# Recognition of a dihydrofolate reductase family protein by a nanobody

The target was a dihydrofolate reductase family protein from Candidatus Dojkabacteria.

Target sequence: MHITLLMAQSANGLICDKNGKEDFLSKENWQIFVDKAKEIGCLIWGRTTYEAVSSWGSGYLKQLIGVRKIILSRSKKLFLPMGFEQAMSVSEAVYNLESAGIDKALVSGGSQTNSAFTQAGLVDELILLVNPVLIGEGKGIFSGLDFEIGLKLEKITTEKNEIIKMVYKVLN

Starting nanobody, numbered sequentially along the chain: DVQLQESGGGLVQAGGSLRLSCAASGSTLSDYQVGWWRQAPGKEREFVARIARSGTPNLADSVKGRFTISIDSAENTLALQMNRLKPEDTAVYYCFARRDRLYWGQGTQVTVSS

Co-folded model of the target and the binder:
């Protein structure tokens, strides 16, 4: 299975501010994410990211209709609407998807989910959307886990709203 | 395709050591990232350690400083040296190899008594 990690970030590498707000990211970031999620057909989110997007209003999740959606959470009490599946771990998510014949998945937050997939060597491609903004305090793409993993630059393009899209192969 | 077989599990007292081995056949381990996951009773399988194709190791924070991962290219085997074992290290340990898909061994039981 080929796994892509896609995150939008500030110029200094933050995915949200200290309050968990992503308001500094332009709407183009969401559109690029939705297009990639639809292209891949399978999306993996951590519980915190799922809850945040759910709080933005129903229009955001509706744009992901037809995308298989996996929410990572160890909670036995998590209730998910139709169109969502729970996995209790990274290994369960990968096992379930491979057993179902799924050969591509998109991981897109939060920081703990990104770290768990990356430390385990499960991320094959990294896409960074670098926005023209500096944020003084916030969360990075990764949190809580120690690793060092090489990358090979595959492509840099300029997107709308002065977003720089960097595509890397992860050297696992 | 690669086939993986673990060995070296057993019962050990807390503070003791064990060395796990994983023999590979059908392919050369150097063509894969390789490593170890473990599954404790009633828990999900969790990452323990891996070696990238470059030879760079990465270990879960819970085992850093206690576990060492290595490849013997001549024998086509992967090893996990486990020192200062704790009761919470009790699990079935699975060898894995990944390139296009995740390949697993059948697992070896490690039991750490207090």
């Amino acid at each position: 299975m080929h796994i892509t990690l896609l995150m939008a970030q500030s110029a200094n590498g933050l995915i949200c501010d200290k309050n968990g707000k992503e308001d500094f990211l332009s709407k183009e970031n969401w559109q690029i994410f939705v297009d990639k999620a639809k292209e891949i057909g399978c999306l993996i989110w951590g519980r915190t990211t799922y809850e945040a997007v759910s709080s933005w209003g129903s229009g955001y999740l509706k744009q992901l209709i037809g995308v298989r959606k996996i929410i990572l959470s160890r909670s036995k009490k998590l209730f998910l609407p139709m169109g969502f599946e729970q996995a209790m771990s990274v290994s369960e998510a990968v096992y379930n998807l491979e057993s179902a014949g799924i050969d591509k998945a998109l991981v897109s937050g939060g920081s703990q989910t990104n770290s768990a997939f990356t430390q385990a060597g499960l991320v094959d491609e990294l896409i960074l959307l670098v926005n023209p903004v500096l944020i003084g305090e916030g969360k990075g793409i990764f949190s809580g886990l120690d690793f060092e993993i090489g990358l090979k630059l595959e492509k840099i393009t300029t997107e709308k709203n002065e977003i720089i899209k960097m595509v890397y192969k992860v050297l696992n | 395709d690669v086939q993986l077989q673990e060995s070296g599990g057993g019962l050990v007292q807390a503070g003791g050591s064990l060395r796990l081995s994983c023999a590979a056949s059908g392919s050369t381990l150097s063509d894969y990232q390789v490593g170890w996951w473990r599954q404790a009773p009633g828990k999900e399988r969790e990452f323990v350690a891996r070696i990238a194709r470059s030879g760079t190791p990465n270990l879960a924070d819970s085992v850093k400083g206690r576990f060492t991962i290595s490849i013997d290219s001549a024998e086509n085997t992967l090893a996990l040296q486990m020192n200062r074992l704790k009761p919470e290290d009790t699990a079935v340990y699975y060898c894995f190899a990944r390139r296009d898909r995740l390949y697993w061994g059948q697992g070896t039981q490690v039991t750490v008594s207090s």

Every structure and outcome here was a computational prediction, unconfirmed by experiment.

## Trial 1

The combination p.Thr56Gly/p.Leu59Ser/p.Leu102Pro merited a look because it greatly impaired predicted binding. Binder Ser59 kept the backbone hydrogen bond to target Gln119, but Pro102 lost leucine's packing against target Val94. Nearby CDR3 hydrogen bonds to target Met1 and Leu122 also disappeared, suggesting that proline distorted the loop. The starting design remained the current lead.

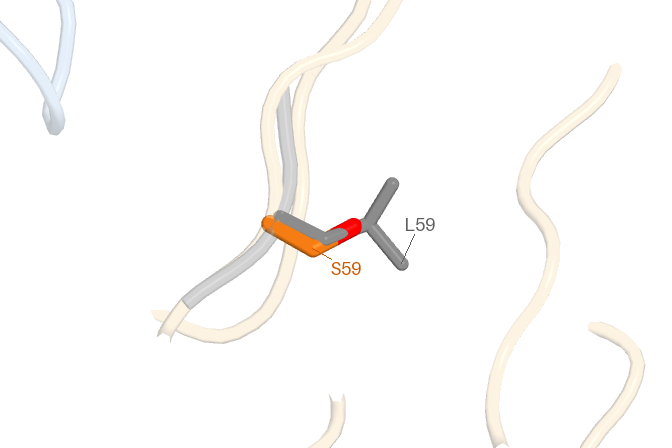
The p.Leu59Ser replacement, old side chain gray and new orange, with no target residue (otherwise blue) near enough to draw. Dashes in these pictures mark polar contacts in a single prediction; the description keeps to bonds found in a majority of the models.

## Trial 2

Following p.Gln33His/p.Arg50Val/p.Arg98Met, the target was predicted to be bound far worse than by the current lead, which was kept. Binder Arg98 had formed a salt bridge with target Asp124 and, like Gln33 and Arg50, had hydrogen-bonded to the target backbone. Valine and methionine side chains could not supply such bonds, although no reliable pose emerged to show which loss mattered.

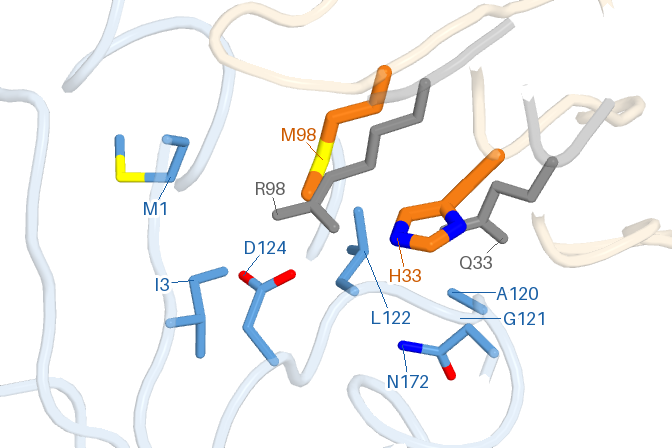
The p.Arg98Met/p.Gln33His replacements with target Met1, Gly121, Asp124 and Asn172.

## Trial 3

Introducing p.Leu59Glu/p.Leu102Asp sharply lowered predicted affinity, and the pair was dropped. The model could not place the variant with confidence. Binder Leu102 had rested against target Val94, where a carboxylate would probably shed water without gaining a polar partner, and might be repelled by target Glu98.

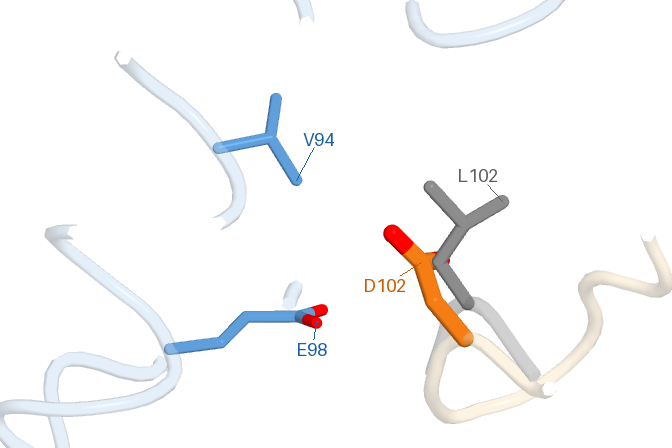
The p.Leu102Asp replacement, laid onto the earlier pose, with target Val94 and Glu98.

## Trial 4

The p.Thr56Asn/p.Arg98His variant performed far worse in prediction than the current lead and was discarded. Its pose was uncertain. Binder Thr56 had only grazed target Glu148, so suspicion fell on position 98, where a shorter, mostly neutral histidine was unlikely to maintain the salt bridge to target Asp124.

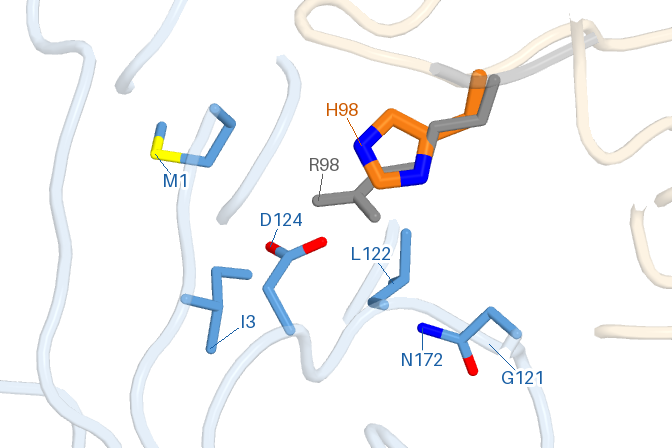
The p.Arg98His replacement with target Met1, Leu122 and Asp124.

## Trial 5

Carrying p.Arg50Lys/p.Leu59Pro/p.Arg101Tyr, the binder formed a far weaker predicted interaction than the current lead, which stood. No dependable pose was found. Binder Arg50 and the Leu59 backbone had both hydrogen-bonded to target Gln119. Lysine's different geometry and proline's missing amide hydrogen could each have disturbed that arrangement.

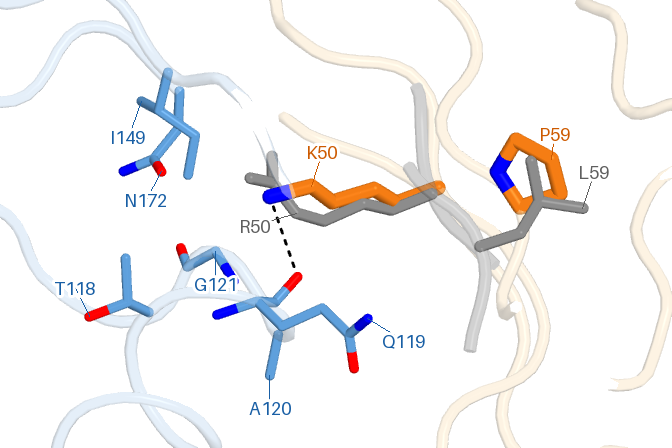
The p.Arg50Lys/p.Leu59Pro replacements with target Gln119, Ala120 and Gly121.

## Trial 6

The set p.Arg50Thr/p.Asn58Lys/p.Arg98Trp was of interest because it severely impaired modelled binding. All three original side chains had hydrogen-bonded to the target backbone, binder Asn58 doing so at target Glu148. Short threonine and bulky tryptophan were probably poor substitutes for arginine, but the variant gave no trustworthy pose and was set aside.

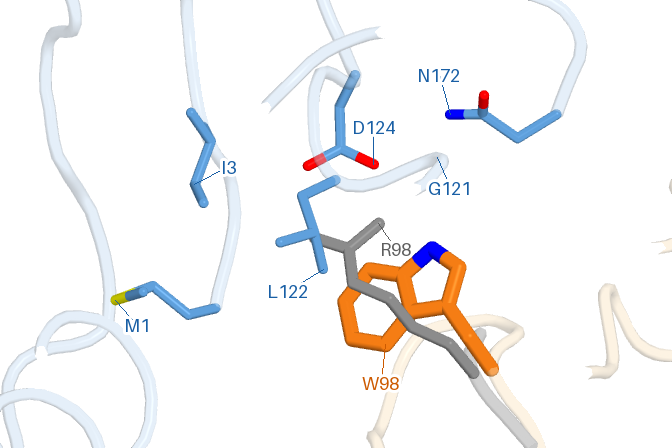
The p.Arg98Trp replacement, laid onto the earlier pose, with target Met1, Leu122 and Asp124.

## Trial 7

After p.Ala52Ser/p.Arg53Gly/p.Asp100Asn, the target was predicted to be bound about as well as by the current lead, which was retained. Binder positions 52 and 53 loosened their hold on target Asn172. Possibly in compensation, binder Asn100 added a hydrogen bond to the backbone of target Met1, and binder Asp61 gained one to that of target Asp146.

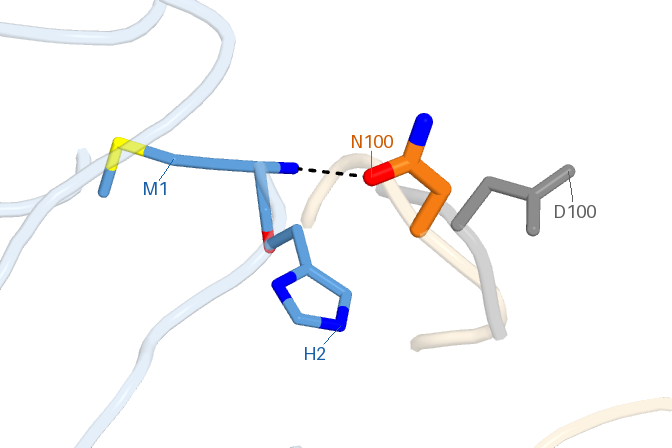
The p.Asp100Asn replacement with target Met1 and His2.

## Trial 8

Introducing p.Ala52Gly/p.Pro57Lys/p.Leu59Ser raised predicted affinity, and this variant became the current lead. The replaced binder residues explained little: Gly52 eased away from target Asn172, Lys57 had no consistent partner, and Ser59 preserved the existing backbone bond. However, binder Asp61 gained hydrogen bonds to target Gln119 and the Asp146 backbone, perhaps because a more flexible CDR2 let the adjoining framework settle.

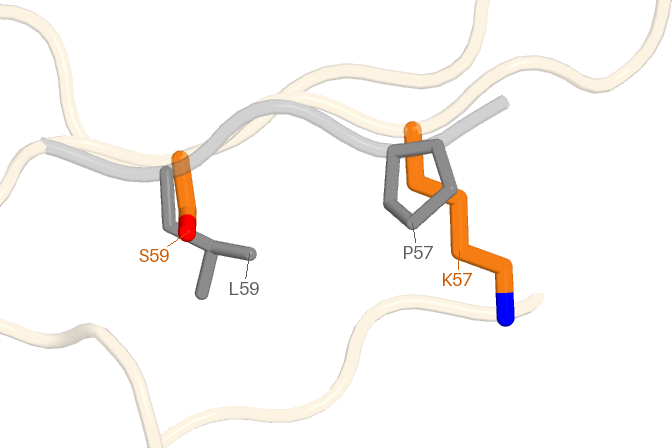
The p.Leu59Ser/p.Pro57Lys replacements, with no target residue near enough to draw.

## Trial 9

The p.Ser59Asp/p.Asp100Glu/p.Leu102Ile variant performed on par with the current lead in prediction and was not adopted. Binder positions 59 and 100 still held target Gln119 and Met1 through backbone atoms, which plausibly explained their tolerance. Binder Ile102 made lighter contact than leucine with target Val94, Glu98 and Leu122.

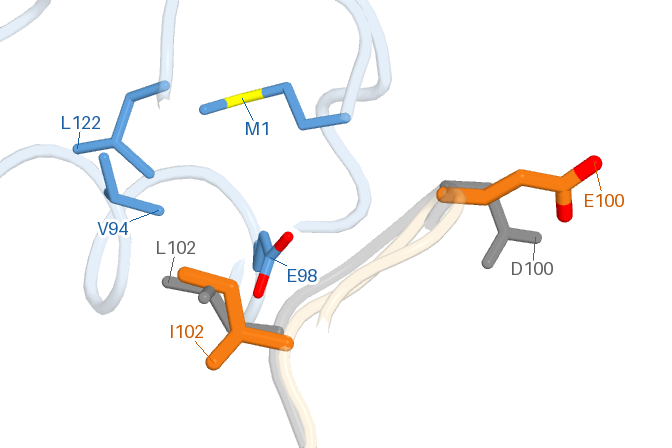
The p.Leu102Ile/p.Asp100Glu replacements with target Met1, Val94, Glu98 and Leu122.

## Trial 10

Carrying p.Gly52Ser/p.Leu102Ile, the binder formed a stronger predicted interaction and became the current lead. Binder Ser52 and Gln33 now packed against target Asn172, and binder Glu44 hydrogen-bonded to target Ser89. Since Ile102 again touched the target only lightly, the packing around Asn172 seemed the likelier cause, although neither replacement was tested alone.

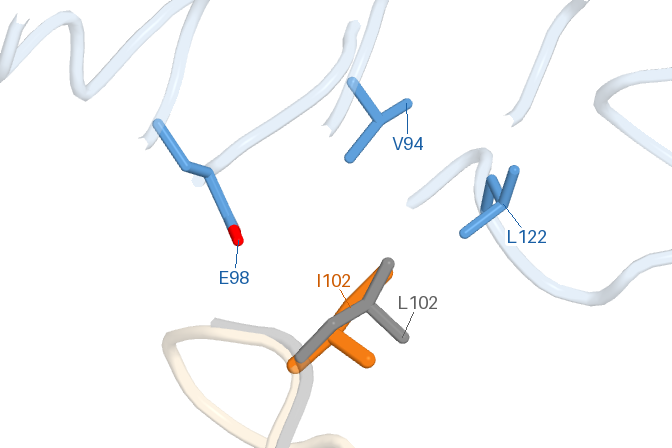
The p.Leu102Ile replacement with target Val94, Glu98 and Leu122.

## Trial 11

The combination p.Ser52Leu/p.Arg53Glu/p.Asp100Lys deserved attention because it greatly impaired predicted binding. It yielded no reliable pose and was dropped. Binder Ser52 and Arg53 had met the target's last residue, Asn172. Leucine may have crowded that spot, and glutamate may have repelled the terminal carboxylate.

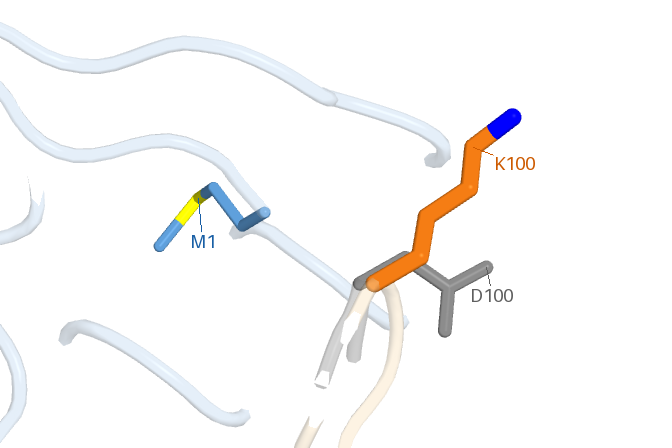
The p.Asp100Lys replacement, laid onto the earlier pose, with target Met1.

## Trial 12

Following p.Asn58Asp/p.Ser59Asn/p.Ile102Pro, the target was expected to be bound far worse than by the current lead, which was kept. Binder Asn58 had lain against target Phe147 and bonded to the Glu148 backbone. Aspartate would remove a hydrogen-bond donor and bring negative charge to an acidic stretch, while proline might distort CDR3. The uncertain pose could confirm neither explanation.

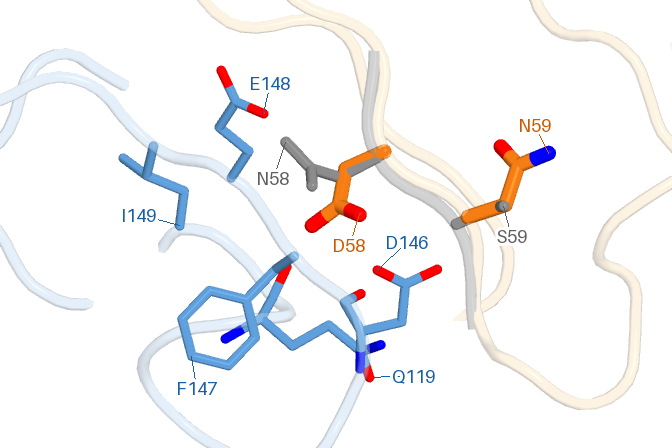
The p.Asn58Asp/p.Ser59Asn replacements, laid onto the earlier pose, with target Gln119, Asp146, Phe147 and Glu148.

## Trial 13

Introducing p.Thr56Ile/p.Asn58Asp/p.Arg98Asn steeply lowered computed affinity, leaving the current lead unchanged. The complex could not be modelled confidently. Besides repeating the acidic replacement at binder position 58, the variant put a neutral residue at 98 that was probably too short to link target Met1, Gly121, Leu122 and Asp124.

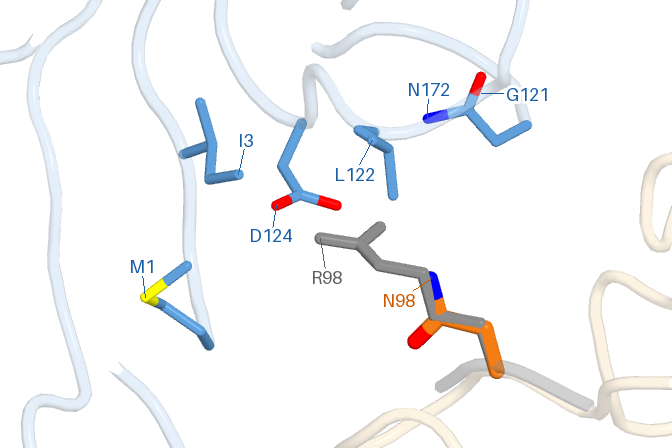
The p.Arg98Asn replacement, laid onto the earlier pose, with target Met1, Gly121, Leu122 and Asp124.

## Trial 14

The p.Thr28Ser/p.Arg50Tyr variant was predicted to perform on par with the current lead and was not carried forward. Binder position 28 had no steady contact either way. Tyr50 gave up arginine's hydrogen bond to target Gln119, and binder Lys64 lost its salt bridge to target Asp146. The tyrosine still covered target Ala120 and Gly121, suggesting that such packing could suffice here.

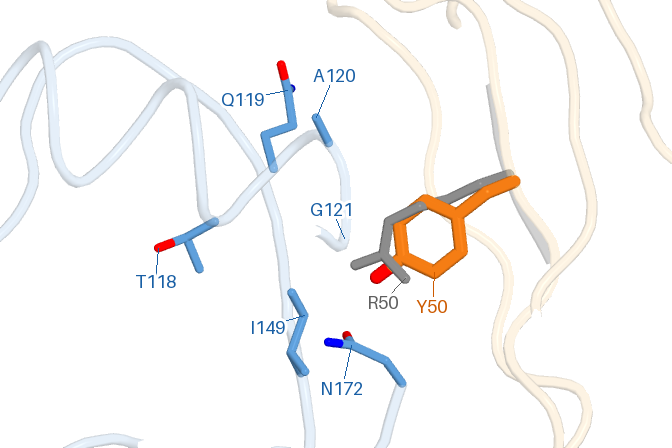
The p.Arg50Tyr replacement with target Gln119, Ala120 and Gly121.

## Trial 15

With p.Asn58Arg/p.Arg101Tyr, the binder formed a much weaker modelled interaction than the current lead, which stood. Binder Arg58 kept the bond to target Glu148 but no longer packed against Phe147, and binder Gln33, Trp37 and Glu44 also lost contacts. New packing between binder Tyr101 and target Glu98 apparently could not compensate.

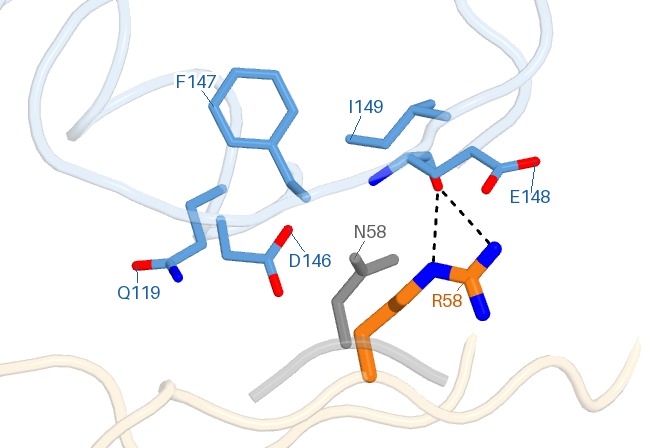
The p.Asn58Arg replacement with target Asp146, Phe147 and Glu148.

## Trial 16

The set p.Thr28Ser/p.Arg50Tyr/p.Ser52Gly merited a look because it improved predicted binding, and it became the current lead. Binder Tyr50 now packed against and hydrogen-bonded to target Asn172, while binder Ser54 engaged target Leu171 and Asn172. Only Gly52 distinguished this variant from that of trial 14, so glycine made the difference in this background. Removing the side chain probably gave its neighbours access to the target's tail.

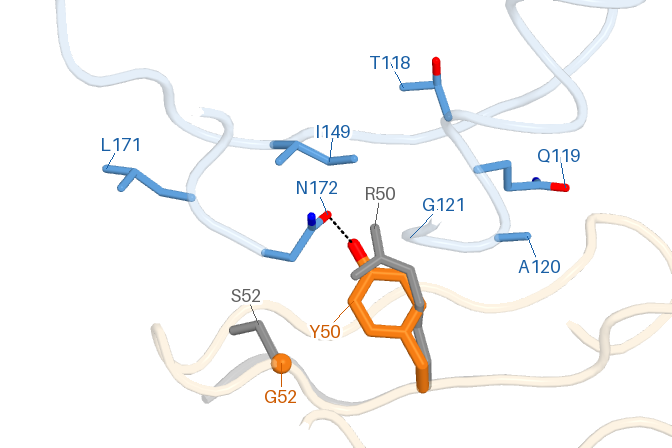
The p.Arg50Tyr/p.Ser52Gly replacements with target Ala120, Gly121, Leu171 and Asn172.

## Trial 17

After p.Thr56Leu/p.Ser59Leu/p.Arg101Lys, the target was predicted to be bound far worse than by the current lead, which was retained. Binder Thr56 had hydrogen-bonded to the backbone of target Leu171 and rested against Asn172. Lacking a hydroxyl, Leu56 met target Ile149 instead, and binder Ser54 lost part of its grip on the tail. Positions 59 and 101 kept their contacts, making position 56 the likeliest cause.

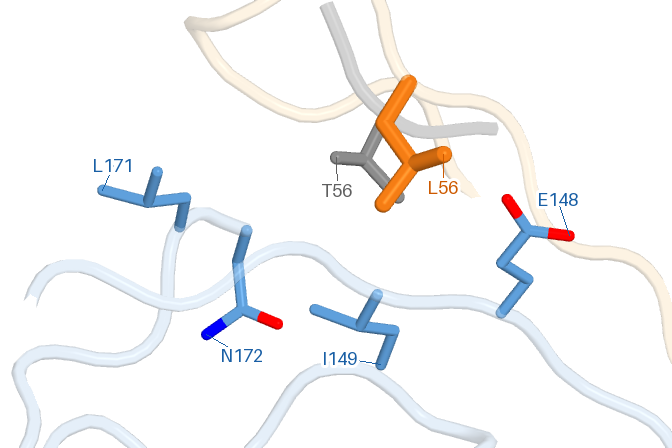
The p.Thr56Leu replacement with target Ile149, Leu171 and Asn172.

## What the predictions favored

The best design came from trial 16 and far surpassed the start in predicted binding. It carried p.Thr28Ser/p.Arg50Tyr/p.Ala52Gly/p.Pro57Lys/p.Leu59Ser/p.Leu102Ile.

Final sequence: DVQLQESGGGLVQAGGSLRLSCAASGSSLSDYQVGWWRQAPGKEREFVAYIGRSGTKNSADSVKGRFTISIDSAENTLALQMNRLKPEDTAVYYCFARRDRIYWGQGTQVTVSS

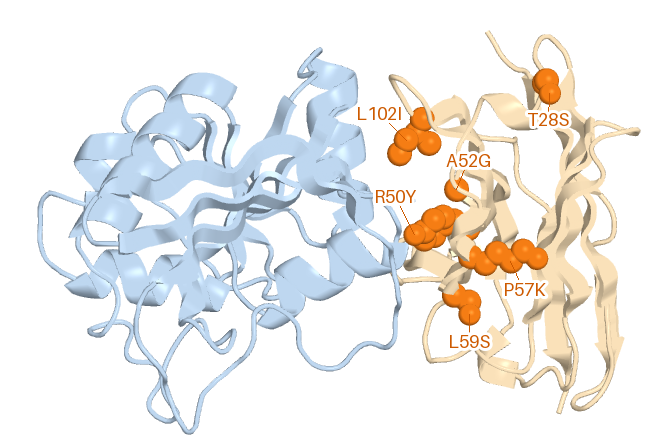
The final complex, with the target pale blue, the binder pale orange and the side chains that differ from the start as orange spheres.

The predictions favored a binder that combined aromatic packing with hydrogen bonds to exposed target backbone. Binder Trp37 and Phe47, never varied, packed around target Ala120, while binder Asp61 and Lys64 held target Asp146. Binder position 98 appeared to need arginine's long, positive, hydrogen-donating side chain to reach target Asp124 and the neighbouring backbone. Every variant without it fared far worse, though each carried other replacements too.

In CDR2, the favored arrangement paired Tyr50 with Gly52, with the small, polar Ser54 and Thr56 holding target Leu171 and Asn172. Neutral Asn58 suited target Phe147, and binder position 59 accepted several side chains while its backbone bonded to target Gln119. In CDR3, leucine or isoleucine suited position 102, near target Val94.

On the evidence of combined replacements, the predictions argued against proline at binder positions 59 or 102, aspartate at 102, bulk at 52, either charge at 58, and giving up Thr56, Arg98 or Arg101, although contacts offered little explanation for the last.